Side-chain swaps in a nanobody against a coiled-coil protein

The target is a coiled coil domain-containing protein from Pseudomonadota.

Target sequence: MKTRDEYVAKMKSQLDEMNAQIDKLADKSKSAKKEMQAKYTQQMSDLRAQSSKANAKLDELKKAGDDAWEDTVVEMEKISDAFKHSYNYFKSQL

Starting nanobody, numbered sequentially along the chain: EVQLVESGGGLVQPGGSLRLSCAASGFDIRFASMSWVRQAPGKGLEWVATIKGILGRIDYVDSVKGRFTISRDNAKKSLYLQMNSLRAEDTAVYYCAARPLFGLGMDDDDEYRGQGTLVTVSS

This is the structural model for those sequences.
Amino acid sequence: MKTRDEYVAKMKSQLDEMNAQIDKLADKSKSAKKEMQAKYTQQMSDLRAQSSKANAKLDELKKAGDDAWEDTVVEMEKISDAFKHSYNYFKSQL
Amino acid sequence: EVQLVESGGGLVQPGGSLRLSCAASGFDIRFASMSWVRQAPGKGLEWVATIKGILGRIDYVDSVKGRFTISRDNAKKSLYLQMNSLRAEDTAVYYCAARPLFGLGMDDDDEYRGQGTLVTVSS
């Protein structure tokens, strides 16, 4: 199995788990402070945008040639860092 | 369950060398940012070195560049720190730390850390 194929399979699983966690956080936020709901909606929108960006990069990785896939991996890792930061910040406010 | 166990610490004279090891379990270390951090007596945690992701991108704090080398063995699920030209100021408890990428660890703390291994650099 090529290293790229192994990475793609693993990242698909991780992105599916990420999306499940976003849905759980969304549900939790609905029962939190009513006066903060507009802020929570914006934060949730930002998380979903980051998830969409990660999925788009995974699709690029599947199509990339061997000489380009490593740059896409670097971008995926940056998205992961940004996502975890945003997710943990939002979670801490509930 | 994520577990990190450090070993290889000890007493060494200035200019000497040590190799630290970290056995990791419960995750694939290629899909994490793996780091060494240290805590000198009476001080806070200081980041030392990181090897990140499947590409193994490496970075070091300036004070150890050229003296320390981070590496990993993915098959043995182990992280290493080769420390050469040790100085008294390198005396610390050294911790192996992991920040998994994406969905791993999202329900837990942002970072996992072992119990540490003591390195003492003294004449």

All structures and binding effects here are computed, not measured.

The first variant swaps the binder's Arg30 to Thr, Gly53 to Glu and Gly103 to Val. Arg30 forms a salt bridge with target Glu6, Gly53 grazes target Glu77, and Gly103 lies near target Gln14, Glu17 and Met18. Relative to the parent, meaning the best design so far, predicted binding deteriorates. No reliable pose emerges, but Glu53 may repel Glu77. The parent stays until a variant beats it.

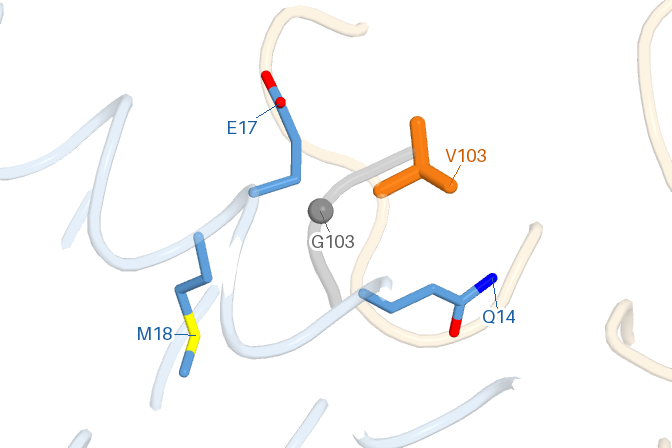
Gly103 to Val, with the old side chain gray, the new one orange, and target Gln14, Glu17 and Met18 blue. Only one of the repeated predictions is pictured each time, with dashes for its possible hydrogen bonds; a bond that most other predictions lack is treated as absent in the text.

Next come Phe31 to Asp, Arg57 to Ala and Phe102 to Val. Phe31 rests against target Tyr7, Lys10 and Met11, Arg57 pairs with target Glu77, and Phe102 nestles among target Met11, Leu15, Met18, Ala54 and Met76. The model says these swaps greatly weaken the interface. Lost hydrophobic burial and a lost salt bridge are both plausible causes.

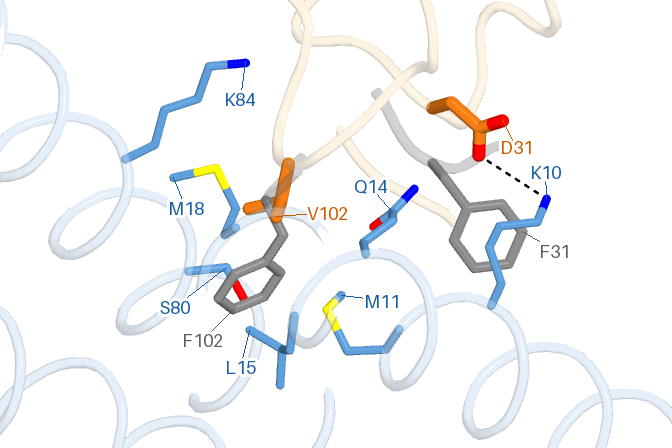
Phe102 to Val and Phe31 to Asp, with target Lys10, Met11, Leu15 and Met18.

Now take Phe31 to Leu, Leu55 to Ser and Asp107 to Ser. Phe31 meets target Tyr7, Leu55 in CDR2 leans on target Glu70 and Val73, and Asp107 hydrogen-bonds to target Gln21. Honestly, this variant looks like a step backward in the prediction. Serine may be too small and polar to cover Val73.

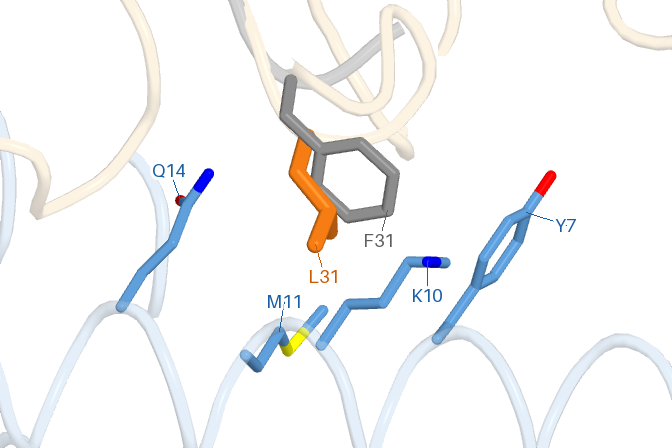
Phe31 to Leu, with target Tyr7, Lys10, Met11 and Gln14.

Another variant combines Phe31 to Gln, Gly53 to His and Asp107 to Ser, at positions facing target Met11, Glu77 and Gln21 respectively. Against the parent, predicted binding deteriorates sharply. Histidine might crowd CDR2 where glycine takes almost no room, though the three effects cannot be separated.

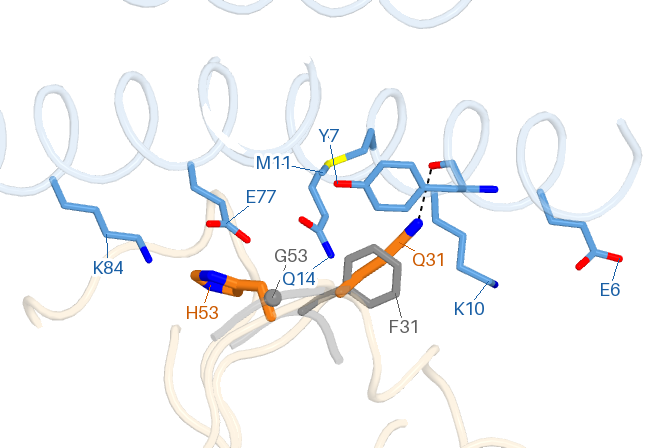
Phe31 to Gln and Gly53 to His, with target Tyr7, Met11 and Glu77.

Within CDR3, consider Phe102 to Thr, Leu104 to Tyr and Met106 to Ile. Phe102 fills a pocket between target helices, the Leu104 backbone bonds to target Gln14 and Lys84, and Met106 touches target Gln21, Phe83 and Tyr87. The model says the interface weakens. Threonine probably fills that largely nonpolar pocket poorly.

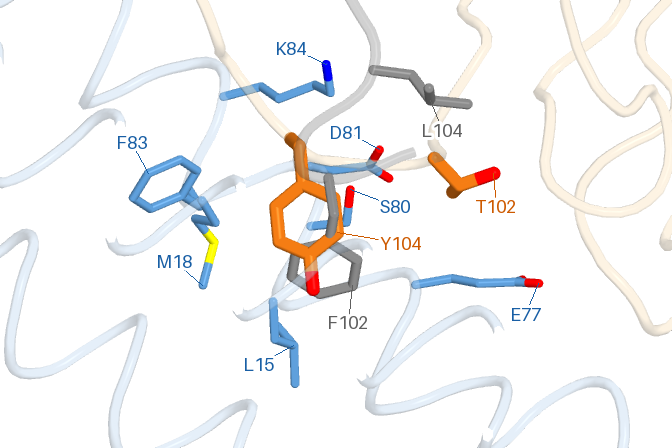
Leu104 to Tyr and Phe102 to Thr, laid onto the parent's pose, with target Leu15, Met18, Phe83 and Lys84.

The next swaps are Lys52 to His, Phe102 to Arg and Gly103 to His. Lys52 makes a salt bridge with target Asp81, while Phe102 and Gly103 sit by target Met18. This looks like a long step backward for predicted binding. Burying arginine's charge is likely costly, and a mostly neutral histidine would be a weak partner for Asp81.

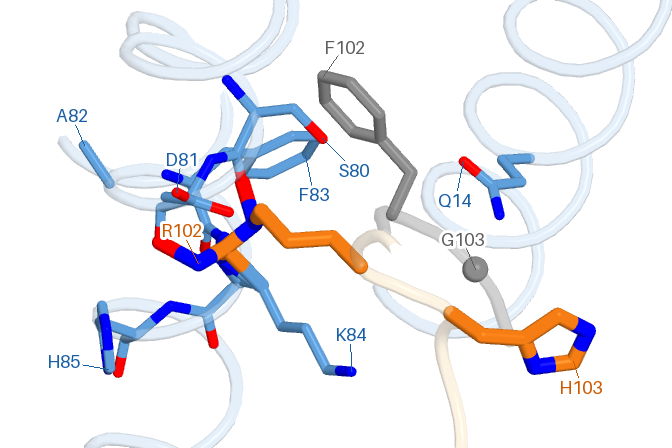
Phe102 to Arg and Gly103 to His, with target Gln14, Ser80, Asp81 and Lys84.

Phe31 to Tyr, Leu101 to Phe and Phe102 to Arg arrive together. Phe31 contacts target Tyr7, Leu101 lies against target Glu77 and Ser80, and Phe102 occupies the pocket. Modelled binding falls far below the parent's. Charge in the pocket is again a suspect, although the larger neighbor at 101 could also interfere.

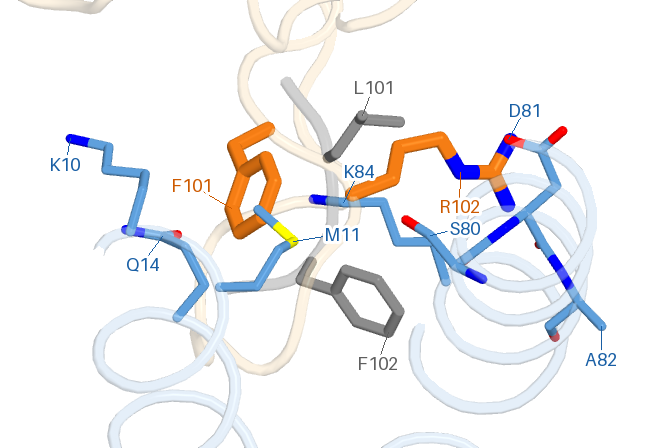
Phe102 to Arg and Leu101 to Phe, laid onto the parent's pose, with target Met11, Gln14 and Ser80.

Now consider Ile54 to Lys, Phe102 to Thr and Asp107 to Thr. Ile54 touches target Thr3 and Tyr7, Phe102 reaches target Leu15, and Asp107 bonds to target Gln21. The model says the interface becomes much weaker. The earlier Thr102 variant lost less, which suggests that the accompanying swaps matter too.

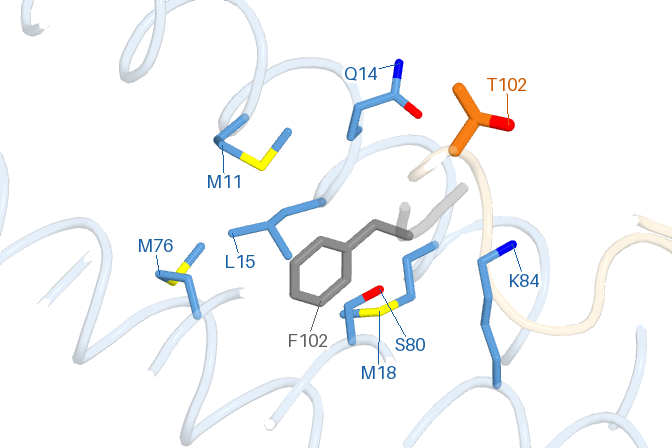
Phe102 to Thr, laid onto the parent's pose, with target Met11, Leu15, Met18 and Met76.

Arg30 to Ser, Phe31 to Asp and Ile54 to Arg all change residues that contact the target's N-terminal stretch, from Thr3 to Met11. Frankly, the prediction looks like a major setback. Placing two charged groups around target Tyr7 may be unfavorable, but there is no trustworthy pose to confirm it.

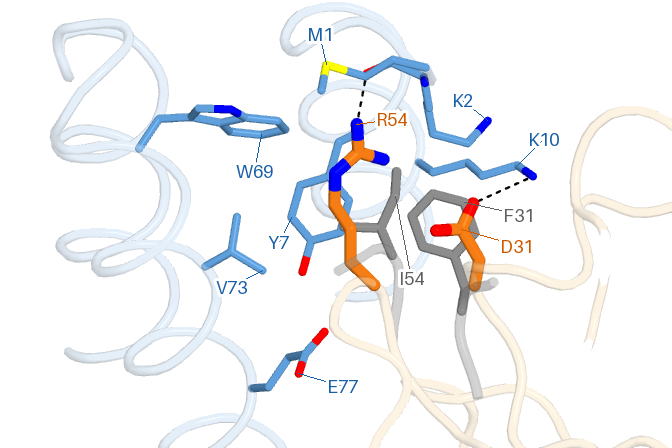
Ile54 to Arg and Phe31 to Asp, with target Tyr7, Lys10 and Trp69.

The following variant carries Leu55 to Phe, Leu101 to Arg and Phe102 to Arg. The old side chains lie against target Val73, Glu77 and the pocket respectively. Relative to the parent, expected binding deteriorates steeply. Adjacent arginines would probably prefer water to the space between the helices.

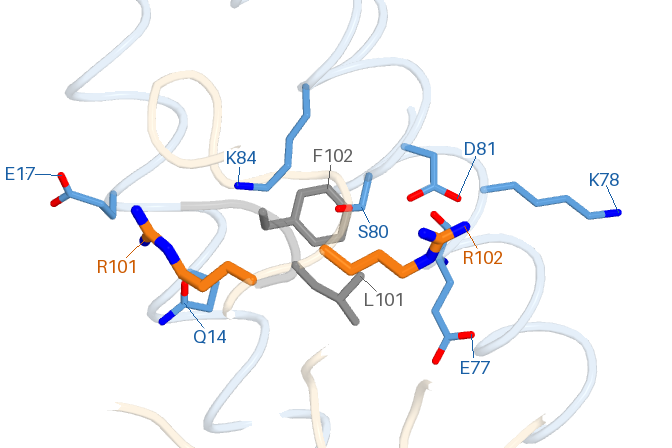
Phe102 to Arg and Leu101 to Arg, laid onto the parent's pose, with target Glu77, Ser80 and Asp81.

Next are Arg57 to Lys, Phe102 to Met and Asp107 to Ser. Arg57 touches target Val74 while pairing with Glu77, Phe102 sits in the pocket, and Asp107 bonds to target Gln21. The model says these swaps weaken the interface. Lysine keeps the charge and methionine the hydrophobicity, so shape may matter as well, unless the swap at 107 is responsible.

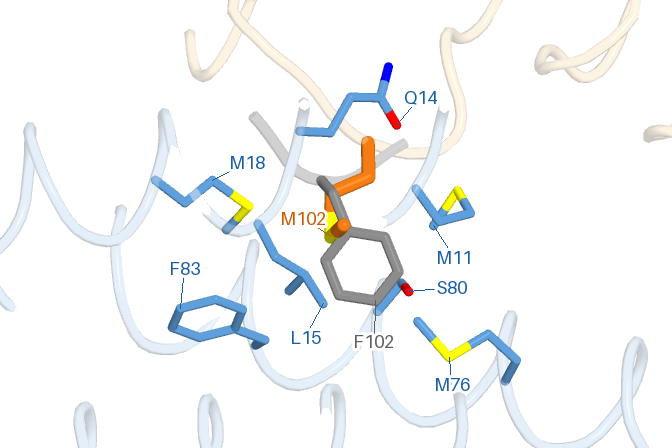
Phe102 to Met, with target Met11, Leu15, Met76 and Phe83.

Take Asp28 to Asn, Leu55 to Arg and Pro100 to Arg. Asp28 has no stable partner, Leu55 covers target Val73, and the Pro100 backbone bonds to target Lys84. As modelled, this looks like a large step backward. Losing proline may loosen CDR3, and an arginine there could repel Lys84.

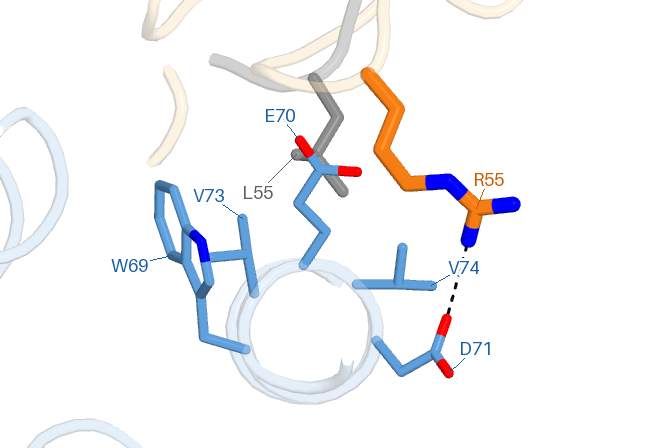
Leu55 to Arg, with target Trp69, Glu70, Val73 and Val74.

Another variant joins Arg30 to Tyr, Ile54 to Phe and Phe102 to Arg, replacing residues that meet target Glu6, Tyr7 and the pocket respectively. Predicted binding deteriorates greatly from the parent's. Every Arg102 variant has fared this badly with different companions, which implicates the arginine without isolating it.

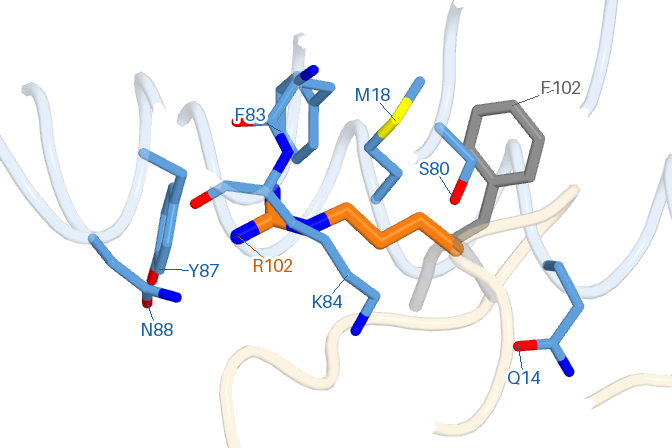
Phe102 to Arg, laid onto the parent's pose, with target Gln14, Met18, Phe83 and Tyr87.

Now come Arg30 to Val, Phe31 to Ala and Asp108 to Gly. Arg30 pairs with target Glu6, Phe31 rests on target Tyr7, Lys10 and Met11, and Asp108 makes no lasting contact. The model says these swaps strengthen the interface, and this variant becomes the parent.

Val30 and Ala31 only brush the target, while the Gly108 backbone hydrogen-bonds to target Lys91. Packing shifts elsewhere: Leu101 trades target Ser80 for Met11, Phe102 trades target Met18 for Leu58, and Ile54 leaves target Thr3. A slimmer CDR1 and a more flexible CDR3 may let the binder settle differently, though no single swap can take the credit. Evidently the prediction requires neither the Phe31 ring nor the Arg30 salt bridge.

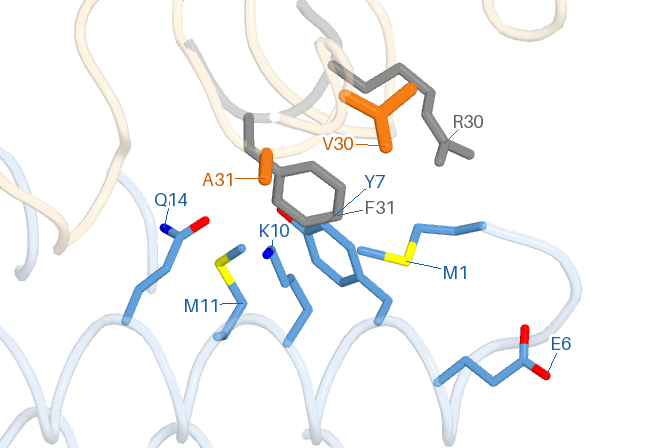
Phe31 to Ala and Arg30 to Val, with target Glu6, Tyr7, Lys10 and Met11.

On this parent, the swaps are Pro100 to Asp, Leu101 to His and Gly108 to Gln. Their backbones bond to target Lys84, Ser80 and Lys91 respectively, and Leu101 also touches target Met11 and Glu77. Honestly, predicted binding looks far poorer. Polar replacements may disturb both the loop's shape and its cover over Met11.

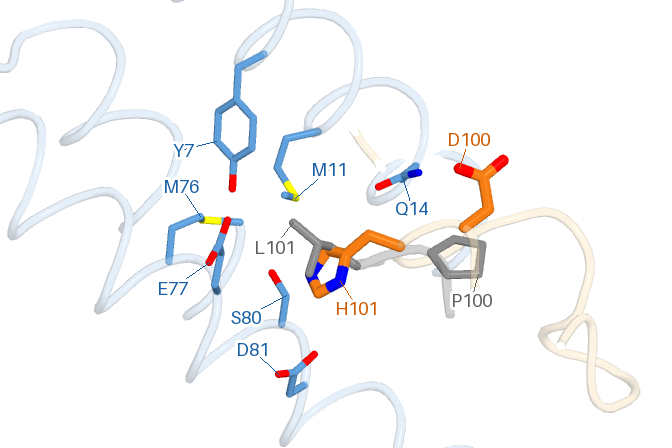
Leu101 to His and Pro100 to Asp, with target Met11, Gln14, Glu77 and Ser80.

Next consider Asp28 to Trp, Leu101 to Thr and Gly103 to Leu. Asp28 now touches target Met1, Leu101 lies on target Met11, and the Gly103 backbone bonds to target Lys84. Relative to the parent, computed binding deteriorates severely. Position 103 may have little room for a side chain, which would also fit the valine and histidine variants.

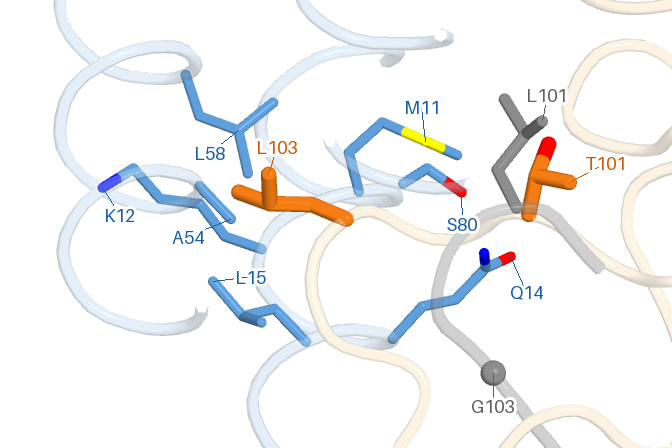
Gly103 to Leu and Leu101 to Thr, laid onto the parent's pose, with target Met11, Leu15 and Ser80.

Val30 to Trp, Pro100 to Asp and Phe102 to Gln follow. Val30 skims target Met1 and Tyr7, Pro100 bonds to target Lys84, and Phe102 reaches target Leu15, Leu58 and Phe83. The model says the interface weakens drastically. Glutamine's amide would probably find too few partners in the pocket to repay leaving water.

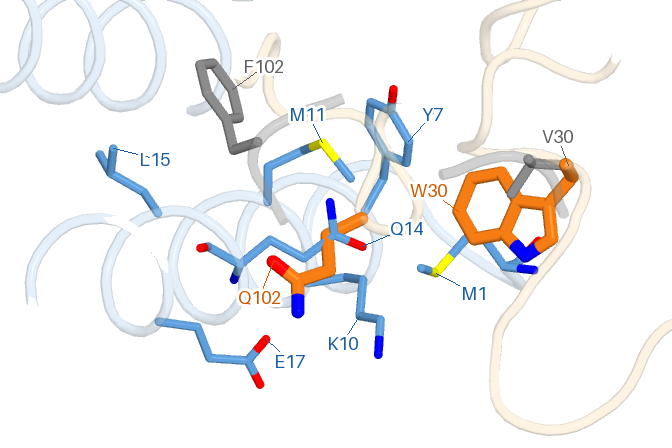
Phe102 to Gln and Val30 to Trp, laid onto the parent's pose, with target Met1, Tyr7, Met11 and Leu15.

Another variant brings Arg99 to Gly, Leu104 to Ser and Met106 to Phe. Arg99 sits near the similarly positive target Lys84. In this parent, Leu104 lies against target Met18, Gln21 and Tyr87, and Met106 has no persistent contact. In the prediction this looks like a large improvement, and all three swaps carry forward.

Ser104 hydrogen-bonds to target Asn88, while neither Gly99 nor Phe106 holds a steady contact. The Ile54 backbone gains a bond to target Tyr7, Pro100 meets target Gln14, and Phe102 regains target Met18. Hydrogen bonds from Gly108 to target Lys91 and from Asp110 to target Asn88 disappear. Relief of charge repulsion and the new serine bond may both help; the contacts do not explain what Phe106 contributes, if anything.

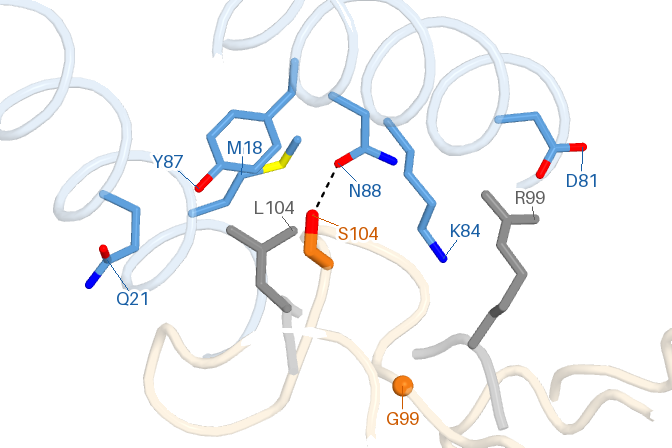
Leu104 to Ser and Arg99 to Gly, with target Met18, Lys84, Tyr87 and Asn88.

Now take Asp28 to Asn, Pro100 to Arg and Leu101 to Phe. Here Asp28 forms a salt bridge with target Lys10, Pro100 engages target Gln14 and Lys84, and Leu101 touches target Met11 and Glu77. Against the parent, predicted binding deteriorates sharply. The likely costs include the lost salt bridge and a positive charge returned to the vicinity of Lys84.

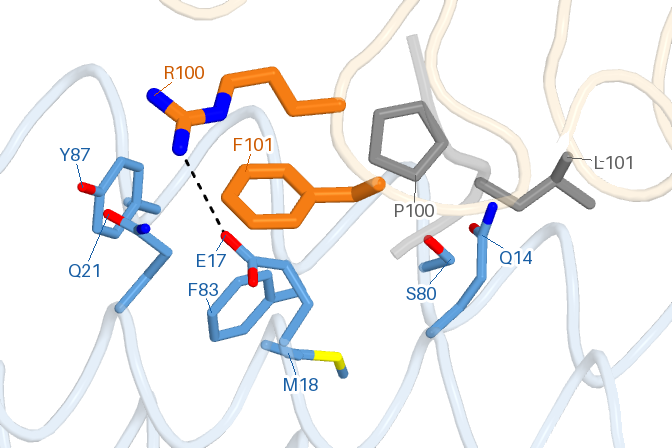
Leu101 to Phe and Pro100 to Arg, with target Gln14, Met18, Ser80 and Phe83.

The best design overall carries Arg30 to Val, Phe31 to Ala, Arg99 to Gly, Leu104 to Ser, Met106 to Phe and Asp108 to Gly. It has a confidently modelled interface and is predicted to bind far better than the start.

Final sequence: EVQLVESGGGLVQPGGSLRLSCAASGFDIVAASMSWVRQAPGKGLEWVATIKGILGRIDYVDSVKGRFTISRDNAKKSLYLQMNSLRAEDTAVYYCAAGPLFGSGFDGDDEYRGQGTLVTVSS

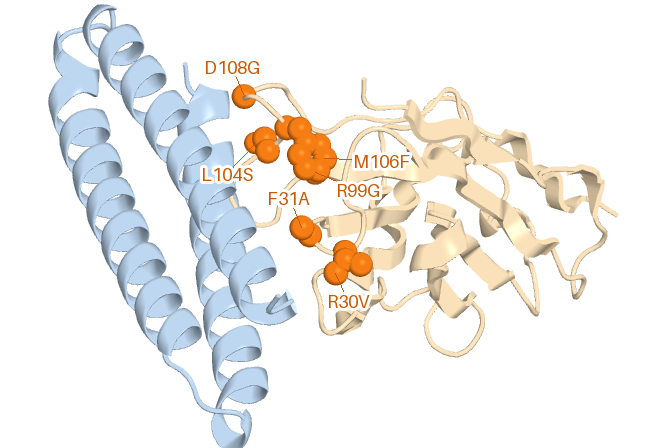
The final complex, with the target pale blue, the binder pale orange and the side chains that differ from the start as orange spheres.

The predictions favor a hydrophobic CDR3 tip between this target's helices. At its center is binder Phe102, surrounded by target residues including Leu15, Met18, Ala54, Leu58, Met76 and Phe83. Beside it they favor rigid Pro100, aliphatic Leu101 against target Met11, and tiny Gly103. In CDR2, nonpolar Ile54 covers target Tyr7 and Trp69, and Leu55 covers target Val73.

Around that core they favor complementary polar groups: binder Lys52 with target Asp81, Arg57 with target Glu77, Asp28 with target Lys10, Asp110 with target Lys91, and Ser104 with target Asn88. Small residues at binder positions 30, 31, 99 and 108 accompany the predicted gains.

The predictions disfavor charged, polar or smaller replacements for Phe102, added bulk at Gly53 or Gly103, and positive charge near target Lys84. Because swaps always come in threes, and none of the weaker variants has a dependable pose, each of these preferences remains an inference.